The binder covers a largely hydrophobic patch on its target, an Apea-like HEPN domain-containing protein from Paracoccaceae. Helices supply nonpolar side chains and a lysine, and beside them a strand with exposed backbone leads into a loop.

The target sequence: MQDDTAINPVTFVEMKASVGSILFLWSSIEREITKRVEELDDGTSRNGAHTLAQKIARWESLQASICAERAEHQDLVKEVRTRLMMALELRNRISHGLIGITADPFGNRGDAHLETELNGEKRKHTHSDLEHVMRILSHMVWAIGSLSDAARQKDPRKAENAYVGIRLNHLP

The starting design, an 81-residue minibinder: NLFEIFETRVDEMMNVAVKKKNRELYESAQEAGNYIFIAYMELEDIDEEDEEYKEMEKEEEEKLIKIMKKAIKLYKKEIKN

Predicted structure:
Amino acid sequence: MQDDTAINPVTFVEMKASVGSILFLWSSIEREITKRVEELDDGTSRNGAHTLAQKIARWESLQASICAERAEHQDLVKEVRTRLMMALELRNRISHGLIGITADPFGNRGDAHLETELNGEKRKHTHSDLEHVMRILSHMVWAIGSLSDAARQKDPRKAENAYVGIRLNHLP
Amino acid sequence: NLFEIFETRVDEMMNVAVKKKNRELYESAQEAGNYIFIAYMELEDIDEEDEEYKEMEKEEEEKLIKIMKKAIKLYKKEIKN
Repeated sequence: MQDDTAINPVTFVEMKASVGSILFLWSSIEREITKRVEELDDGTSRNGAHTLAQKIARWESLQASICAERAEHQDLVKEVRTRLMMALELRNRISHGLIGITADPFGNRGDAHLETELNGEKRKHTHSDLEHVMRILSHMVWAIGSLSDAARQKDPRKAENAYVGIRLNHLP
Repeated sequence: NLFEIFETRVDEMMNVAVKKKNRELYESAQEAGNYIFIAYMELEDIDEEDEEYKEMEKEEEEKLIKIMKKAIKLYKKEIKN
């Protein structure tokens, strides 16, 4: 029996799984955003947003148009957009600039990371960074959907209940 | 398909490297694993019926074989010990 002092190993397979999860979550988020934009654009959406960034911006614009007078709605939309745009940079770096994965299979240093390069700029992303992004993204489909539903709610009490739920459960 | 076969071999080599505390083998196998993963992601962006896909796939396989030979040499040395 080998006496291994490894505390928190991160294998190459675990790093690949984290990359795959981030990309899968983005695919789910894109489907939800596309659905919600199409619900509001009524046949004109096919001329608009083609990139993920453009879809997020279009969704935000539609939320601003529908709920201009609801300050809490707009604050929540801004918080969602901010998280999505931060996480989108990582998605783009992974999809278009992944240089490599360095695992920490012995758990010695906590040095597991991705290395990316985009537009001549190299960055390292720790496994903890990936976990943080995954936690954020795991809430985004429900946050986008719940906000989009709340935008159509005529009853102010029900809308406010929805905002409380979104903030507590999806925007920690 | 060759990428899947080599990925399985890379996983085995990494497992042995951890068991034997052989960092050099692990790093060599990791290089092959990275090459496989990045090549797969690059090929996903290209239409499989495009001639560019076929040319890239062939180039990626040739480079992968070289990397695998290095890792396999270290692996064979480790299992003999």

None of these binders has been made or tested, so every structure and binding effect is a prediction. Each candidate is built from the best design so far, called the baseline, and compared with it.

## Candidate 1: positions 7 and 34

Changing E to D at position 7 and N to D at position 34 would probably weaken binding severely. In the baseline, E7 on helix 1 forms a salt bridge with target K16, while N34 on helix 2 hydrogen-bonds to target I101's backbone. No reliable pose emerges, but aspartate shortens the first side chain and removes the second's hydrogen-bond donor.

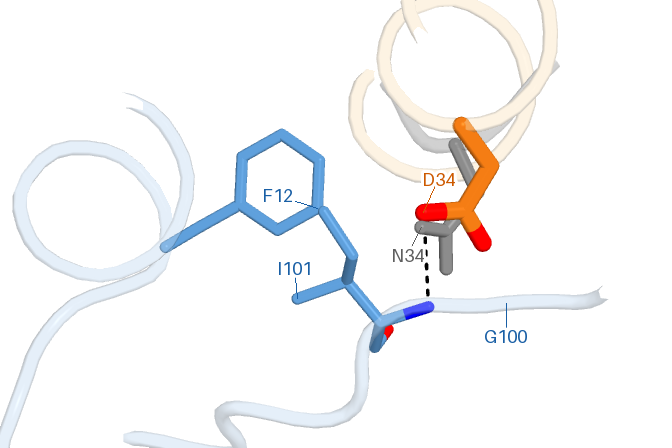
N to D at position 34 beside target F12, G100 and I101, with the old side chain gray, the new orange and target residues blue. Dashes in these pictures mark polar contacts in a single prediction; the text follows the consensus of the predictions, so the two can differ.

## Candidate 2: positions 21 and 26

For predicted binding, K to E at position 21 with Y to D at position 26 is harmful. Loop residue 21 now only grazes target F106. On helix 2, D26 touches that ring but loses tyrosine's hydrogen bond to target F12's backbone and its packing against target A103 and P105.

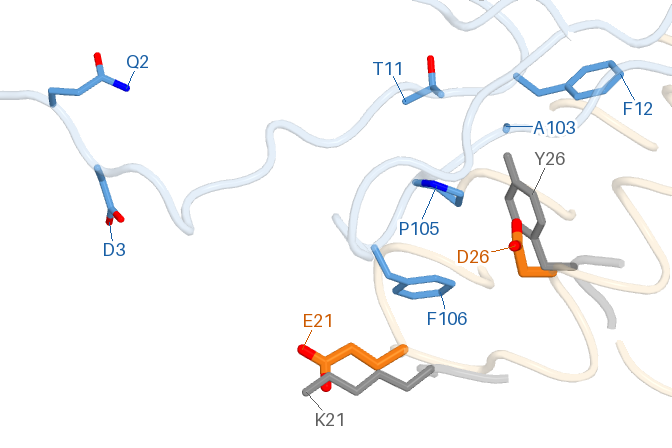
Y to D at position 26 and K to E at position 21, near target F12, P105 and F106.

## Candidate 3: positions 21, 26 and 30

Against the baseline, K to L at position 21, Y to L at position 26 and Q to S at position 30 greatly diminish predicted binding. The binder cannot be placed confidently. Y26 and Q30 normally hydrogen-bond to the target backbone, which leucine's side chain cannot do and serine may be too short to manage.

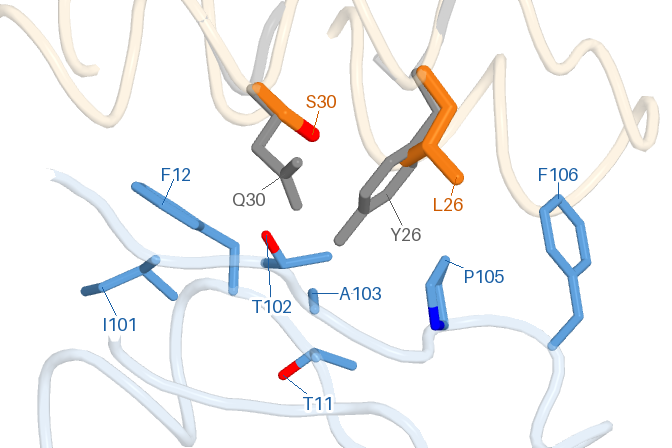
Q to S at position 30 and Y to L at position 26, overlaid on the baseline pose near target F12 and A103.

## Candidate 4: positions 11 and 33

With D to T at position 11 and G to V at position 33, predicted affinity falls sharply. In the baseline, D11 merely brushes target V13, as G33 does target F12. Valine may need room that glycine doesn't, but there is no dependable pose to confirm it.

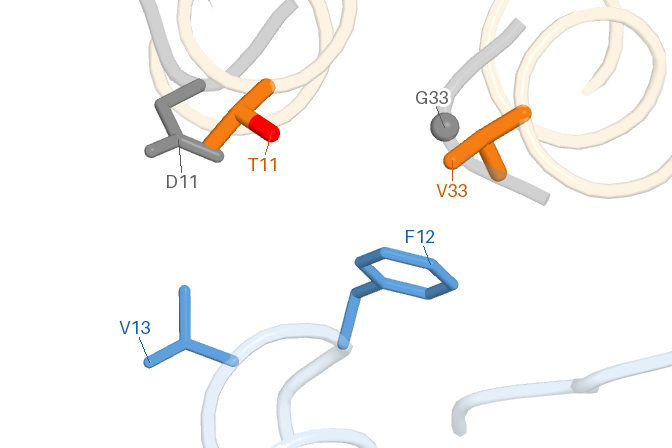
G to V at position 33 and D to T at position 11, near target F12 and V13.

## Candidate 5: positions 11 and 37

Changing D to P at position 11 and F to E at position 37 would probably compromise binding badly. F37, on helix 2, lies against target K16, V19, L98 and I101. Glutamate gains a salt bridge to the lysine but abandons the hydrophobic residues, likely a poor trade. Proline may also distort helix 1.

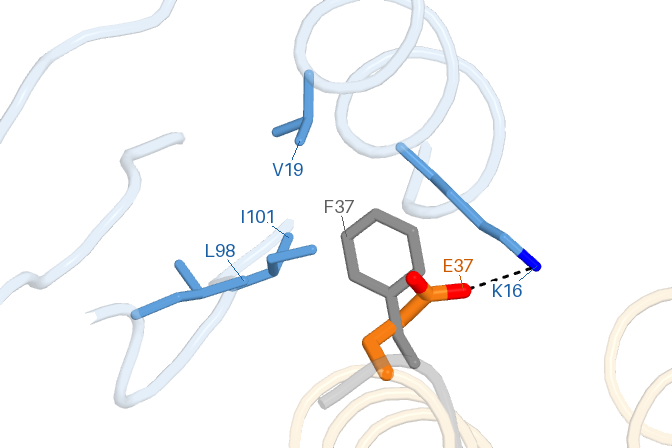
F to E at position 37, among target K16, V19, L98 and I101.

## Candidate 6: positions 30, 34 and 37

For predicted binding, Q to I at position 30, N to M at position 34 and F to L at position 37 are together very damaging. No convincing pose remains. The nonpolar side chains at 30 and 34 cannot hydrogen-bond to the backbone of target A103 and I101, a plausible cause, though no edit is isolated.

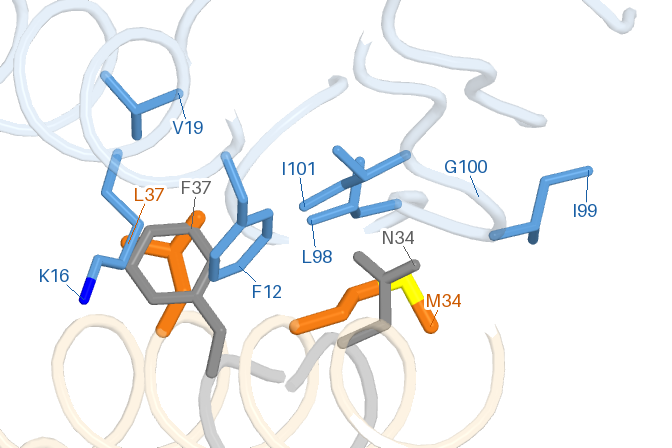
F to L at position 37 and N to M at position 34, near target F12, L98 and I101.

## Candidate 7: positions 12 and 30

Compared with the baseline, E to H at position 12 and Q to E at position 30 improve predicted binding. E30 loses target T102 but keeps its contact with target F12 and its backbone hydrogen bond at target A103. Residue 12 has no lasting contact either way.

Elsewhere, binder D11 gains a salt bridge to target K16 and binder V18 meets target P105, perhaps outweighing Y26's lost packing against target A103. Both edits carry forward.

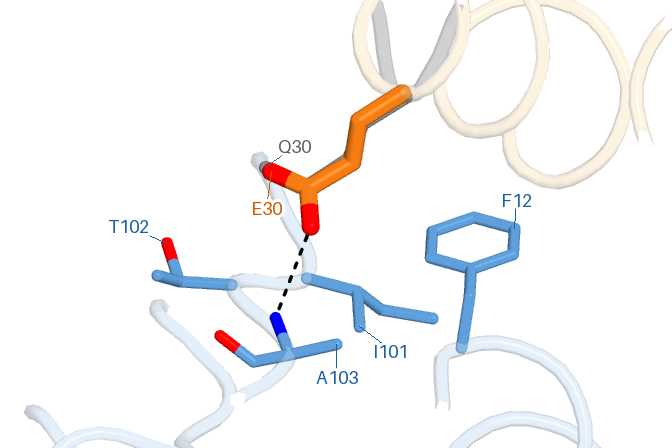
Q to E at position 30, beside target F12, T102 and A103.

## Candidate 8: positions 11 and 38

After D to E at position 11 and I to A at position 38, computed affinity falls. E11 keeps the salt bridge and adds contact with target V13. The likelier problem lies on helix 2, where the small alanine gives up nearly all of isoleucine's packing against target L98 and I99.

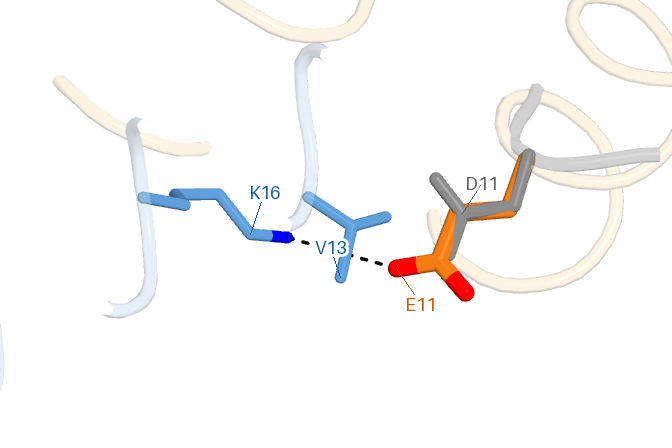
D to E at position 11, beside target V13 and K16.

## Candidate 9: positions 18, 37 and 38

Changing V to A at position 18, F to Y at position 37 and I to L at position 38 would probably weaken binding. L38 keeps the same partners, but A18 loses target F106 and Y37 loses target V19. Tyrosine's hydroxyl may also be unwelcome in these nonpolar surroundings.

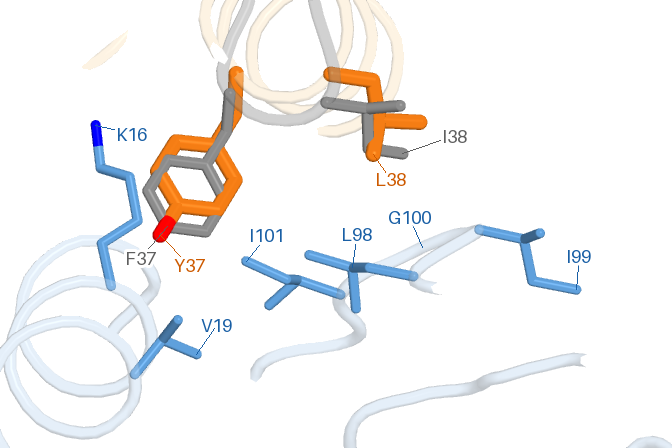
F to Y at position 37 and I to L at position 38, near target V19, L98 and I99.

## Candidate 10: positions 3, 14 and 37

For predicted binding, F to L at position 3, M to L at position 14 and F to L at position 37 are jointly beneficial. On helix 1, residue 3 stays off the interface and L14 takes over methionine's contact with target F12. L37 retains target L98 and I101 while releasing target K16 and V19.

Binder D11 now rests against target V13, and Y26 hydrogen-bonds to target A103's backbone, suggesting a better fit despite some lost packing. All three edits join the baseline.

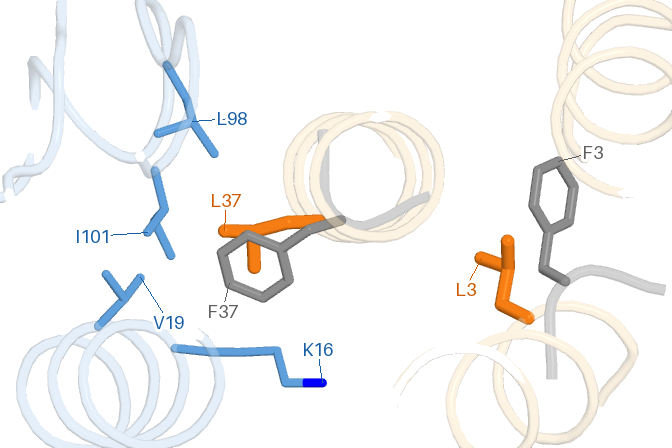
F to L at positions 37 and 3, with target K16, V19, L98 and I101.

## Candidate 11: positions 49, 54 and 56

Relative to the baseline, E to D at position 49, K to I at position 54 and M to L at position 56 diminish predicted binding. These residues, on helix 2 and a loop, never steadily touch the target. Binder Y26 shifts its hydrogen bond from target A103 to F12 and leaves target F106, but the contacts don't explain why.

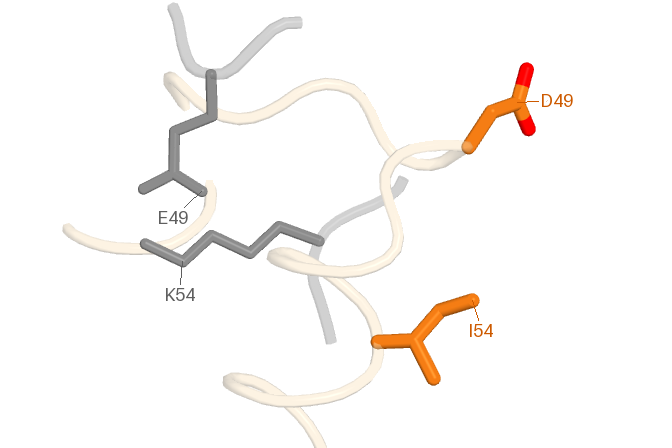
E to D at position 49 and K to I at position 54, with the baseline overlaid on the new pose and no target residue nearby.

## Candidate 12: positions 7, 21 and 30

With E to P at position 7, K to F at position 21 and E to A at position 30, expected affinity drops steeply. The pose is uncertain. The edits remove the carboxylates that engage target K16 and A103, and proline may unsettle helix 1.

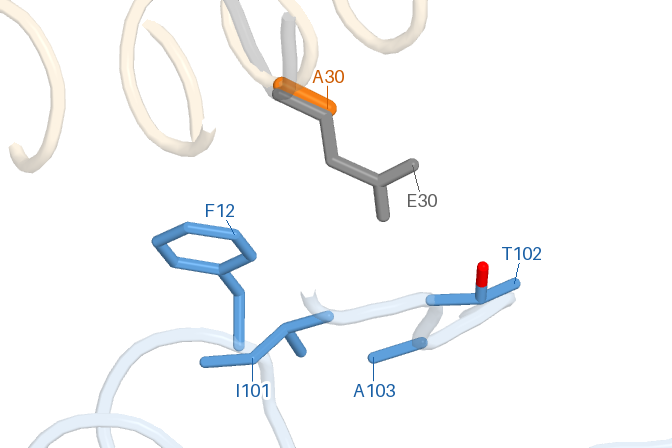
E to A at position 30, overlaid on the baseline pose near target F12 and A103.

## Candidate 13: positions 11 and 18

Changing D to G at position 11 and V to M at position 18 would probably leave binding about the same. Glycine gives up target V13 and K16, while M18 trades target P105 for T11. Either D11's salt bridge is dispensable or other shifts compensate. The baseline stays.

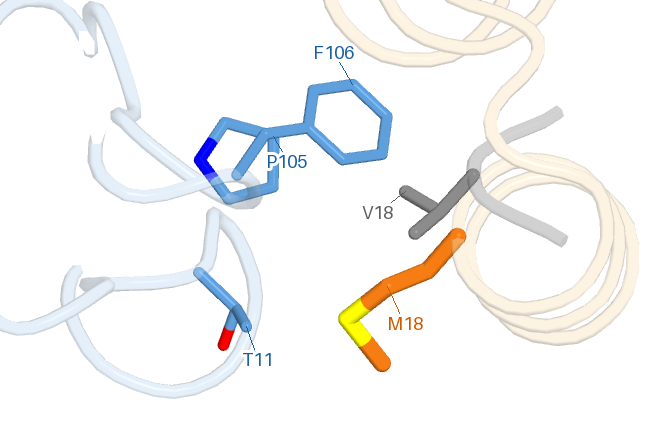
V to M at position 18, near target T11, P105 and F106.

## Candidate 14: positions 30 and 37

For predicted binding, E to R at position 30 with L to Y at position 37 is very harmful. No trustworthy pose results. Arginine reverses the charge beside target A103's backbone, and tyrosine brings bulk and a hydroxyl toward target L98 and I101. Either could be responsible.

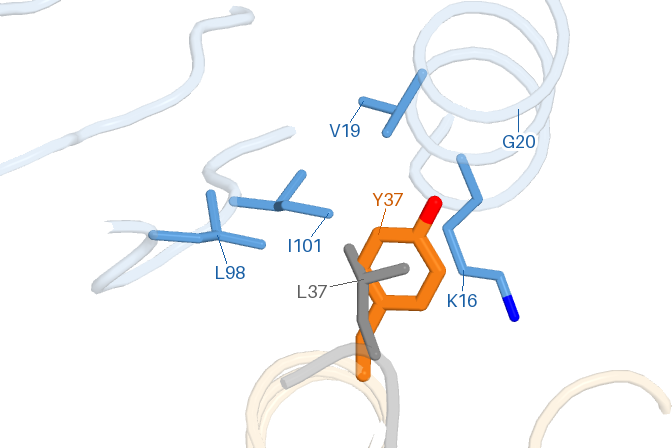
L to Y at position 37, among target K16, V19, L98 and I101.

## Candidate 15: positions 21, 23 and 41

Judged against the baseline, K to L at position 21, R to M at position 23 and M to Y at position 41 greatly reduce predicted binding. L21 and M23 both contact target F106, and Y41 on helix 2 adds target V19 and L98 to L23 and I94. However, binder V18 leaves target P105, and Y26 loses its hydrogen bond to target A103 and its contact with F106. The added packing may come at the expense of fit along the target's loop.

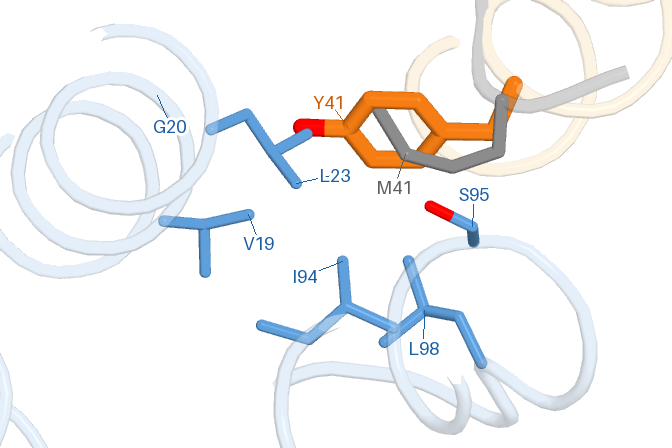
M to Y at position 41, among target V19, L23, I94 and L98.

## Candidate 16: positions 7, 33 and 44

After E to L at position 7, G to E at position 33 and E to P at position 44, modelled affinity plunges. Without a settled pose, the possible causes include losing the E7 salt bridge, crowding target F12 and kinking binder helix 2.

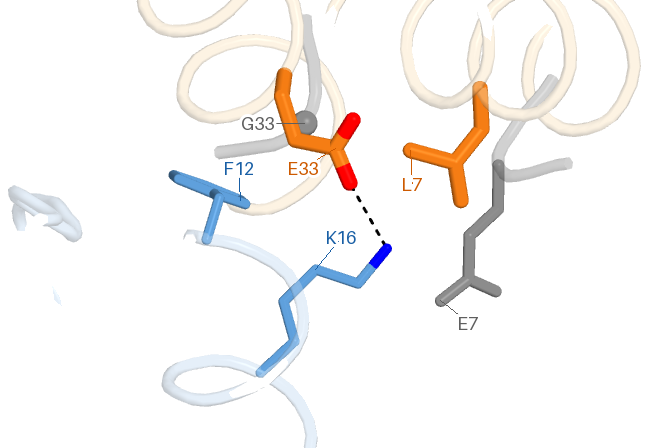
G to E at position 33 and E to L at position 7, near target F12 and K16.

## Candidate 17: positions 37 and 44

Changing L to F at position 37 and E to I at position 44 would probably impair binding. Phenylalanine regains target K16 and V19, while residue 44 loses its faint touch on target L23. Binder D11's packing against target V13 and Y26's hydrogen bond to target A103 disappear. This hints that leucine fits better, although the second edit clouds the comparison.

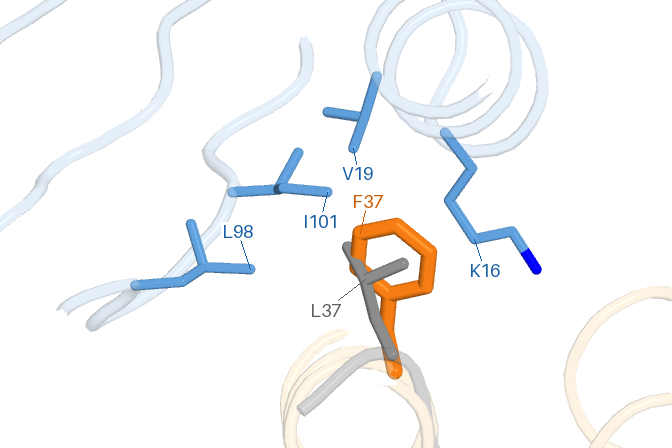
L to F at position 37, among target K16, V19, L98 and I101.

## Candidate 18: positions 37 and 44

For predicted binding, L to N at position 37 with E to D at position 44 is severely detrimental. The binder finds no clear placement. Since E44 only skims the target, the likelier cause is putting a polar amide against target L98 and I101.

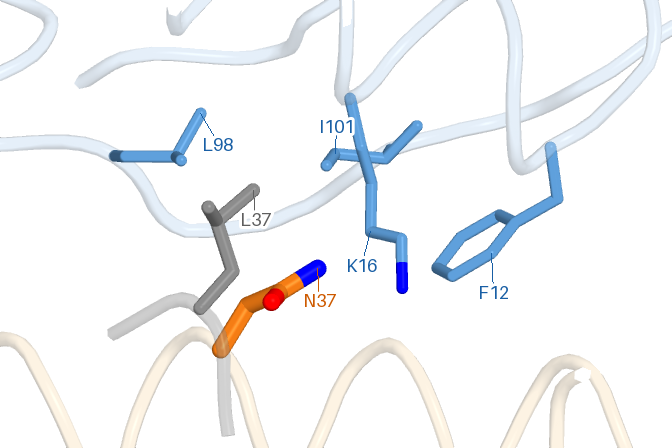
L to N at position 37, near target F12, K16, L98 and I101.

## What the predictions favor

The best design overall is candidate 10, with a confidently modelled interface and better predicted binding than the start. It combines leucines at positions 3, 14 and 37 with H12 and E30 from candidate 7.

Its sequence: NLLEIFETRVDHMLNVAVKKKNRELYESAEEAGNYILIAYMELEDIDEEDEEYKEMEKEEEEKLIKIMKKAIKLYKKEIKN

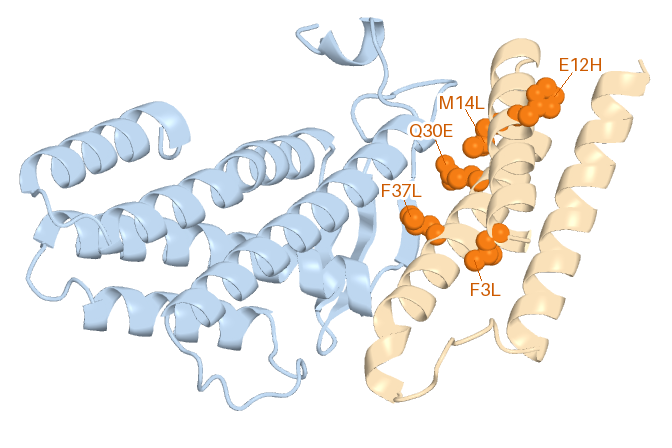
The final complex, with the target pale blue, the binder pale orange and side chains changed from the start as orange spheres.

Helix 2 carries most of the interface. The predictions favor side chains that hydrogen-bond to the target's backbone: Y26 and E30 to target A103, and N34 to target I101. Further along, they favor aliphatic L37, I38 and M41 over the patch formed by target L23, I94, L98 and I101. Helix 1 offers acidic E7 and the apparently more negotiable D11 to target K16, while binder L14, V18 and R23 cover target F12, P105 and F106 respectively.

Because the edits come in groups, single-position lessons remain inferences. The predictions argue against removing the backbone hydrogen bonds, putting polar groups at 37, shrinking 38, enlarging G33 or placing proline in the helices. They also give no automatic reward for extra contact, since aromatic rings at 37 and 41 reach more of the target in designs that fare worse.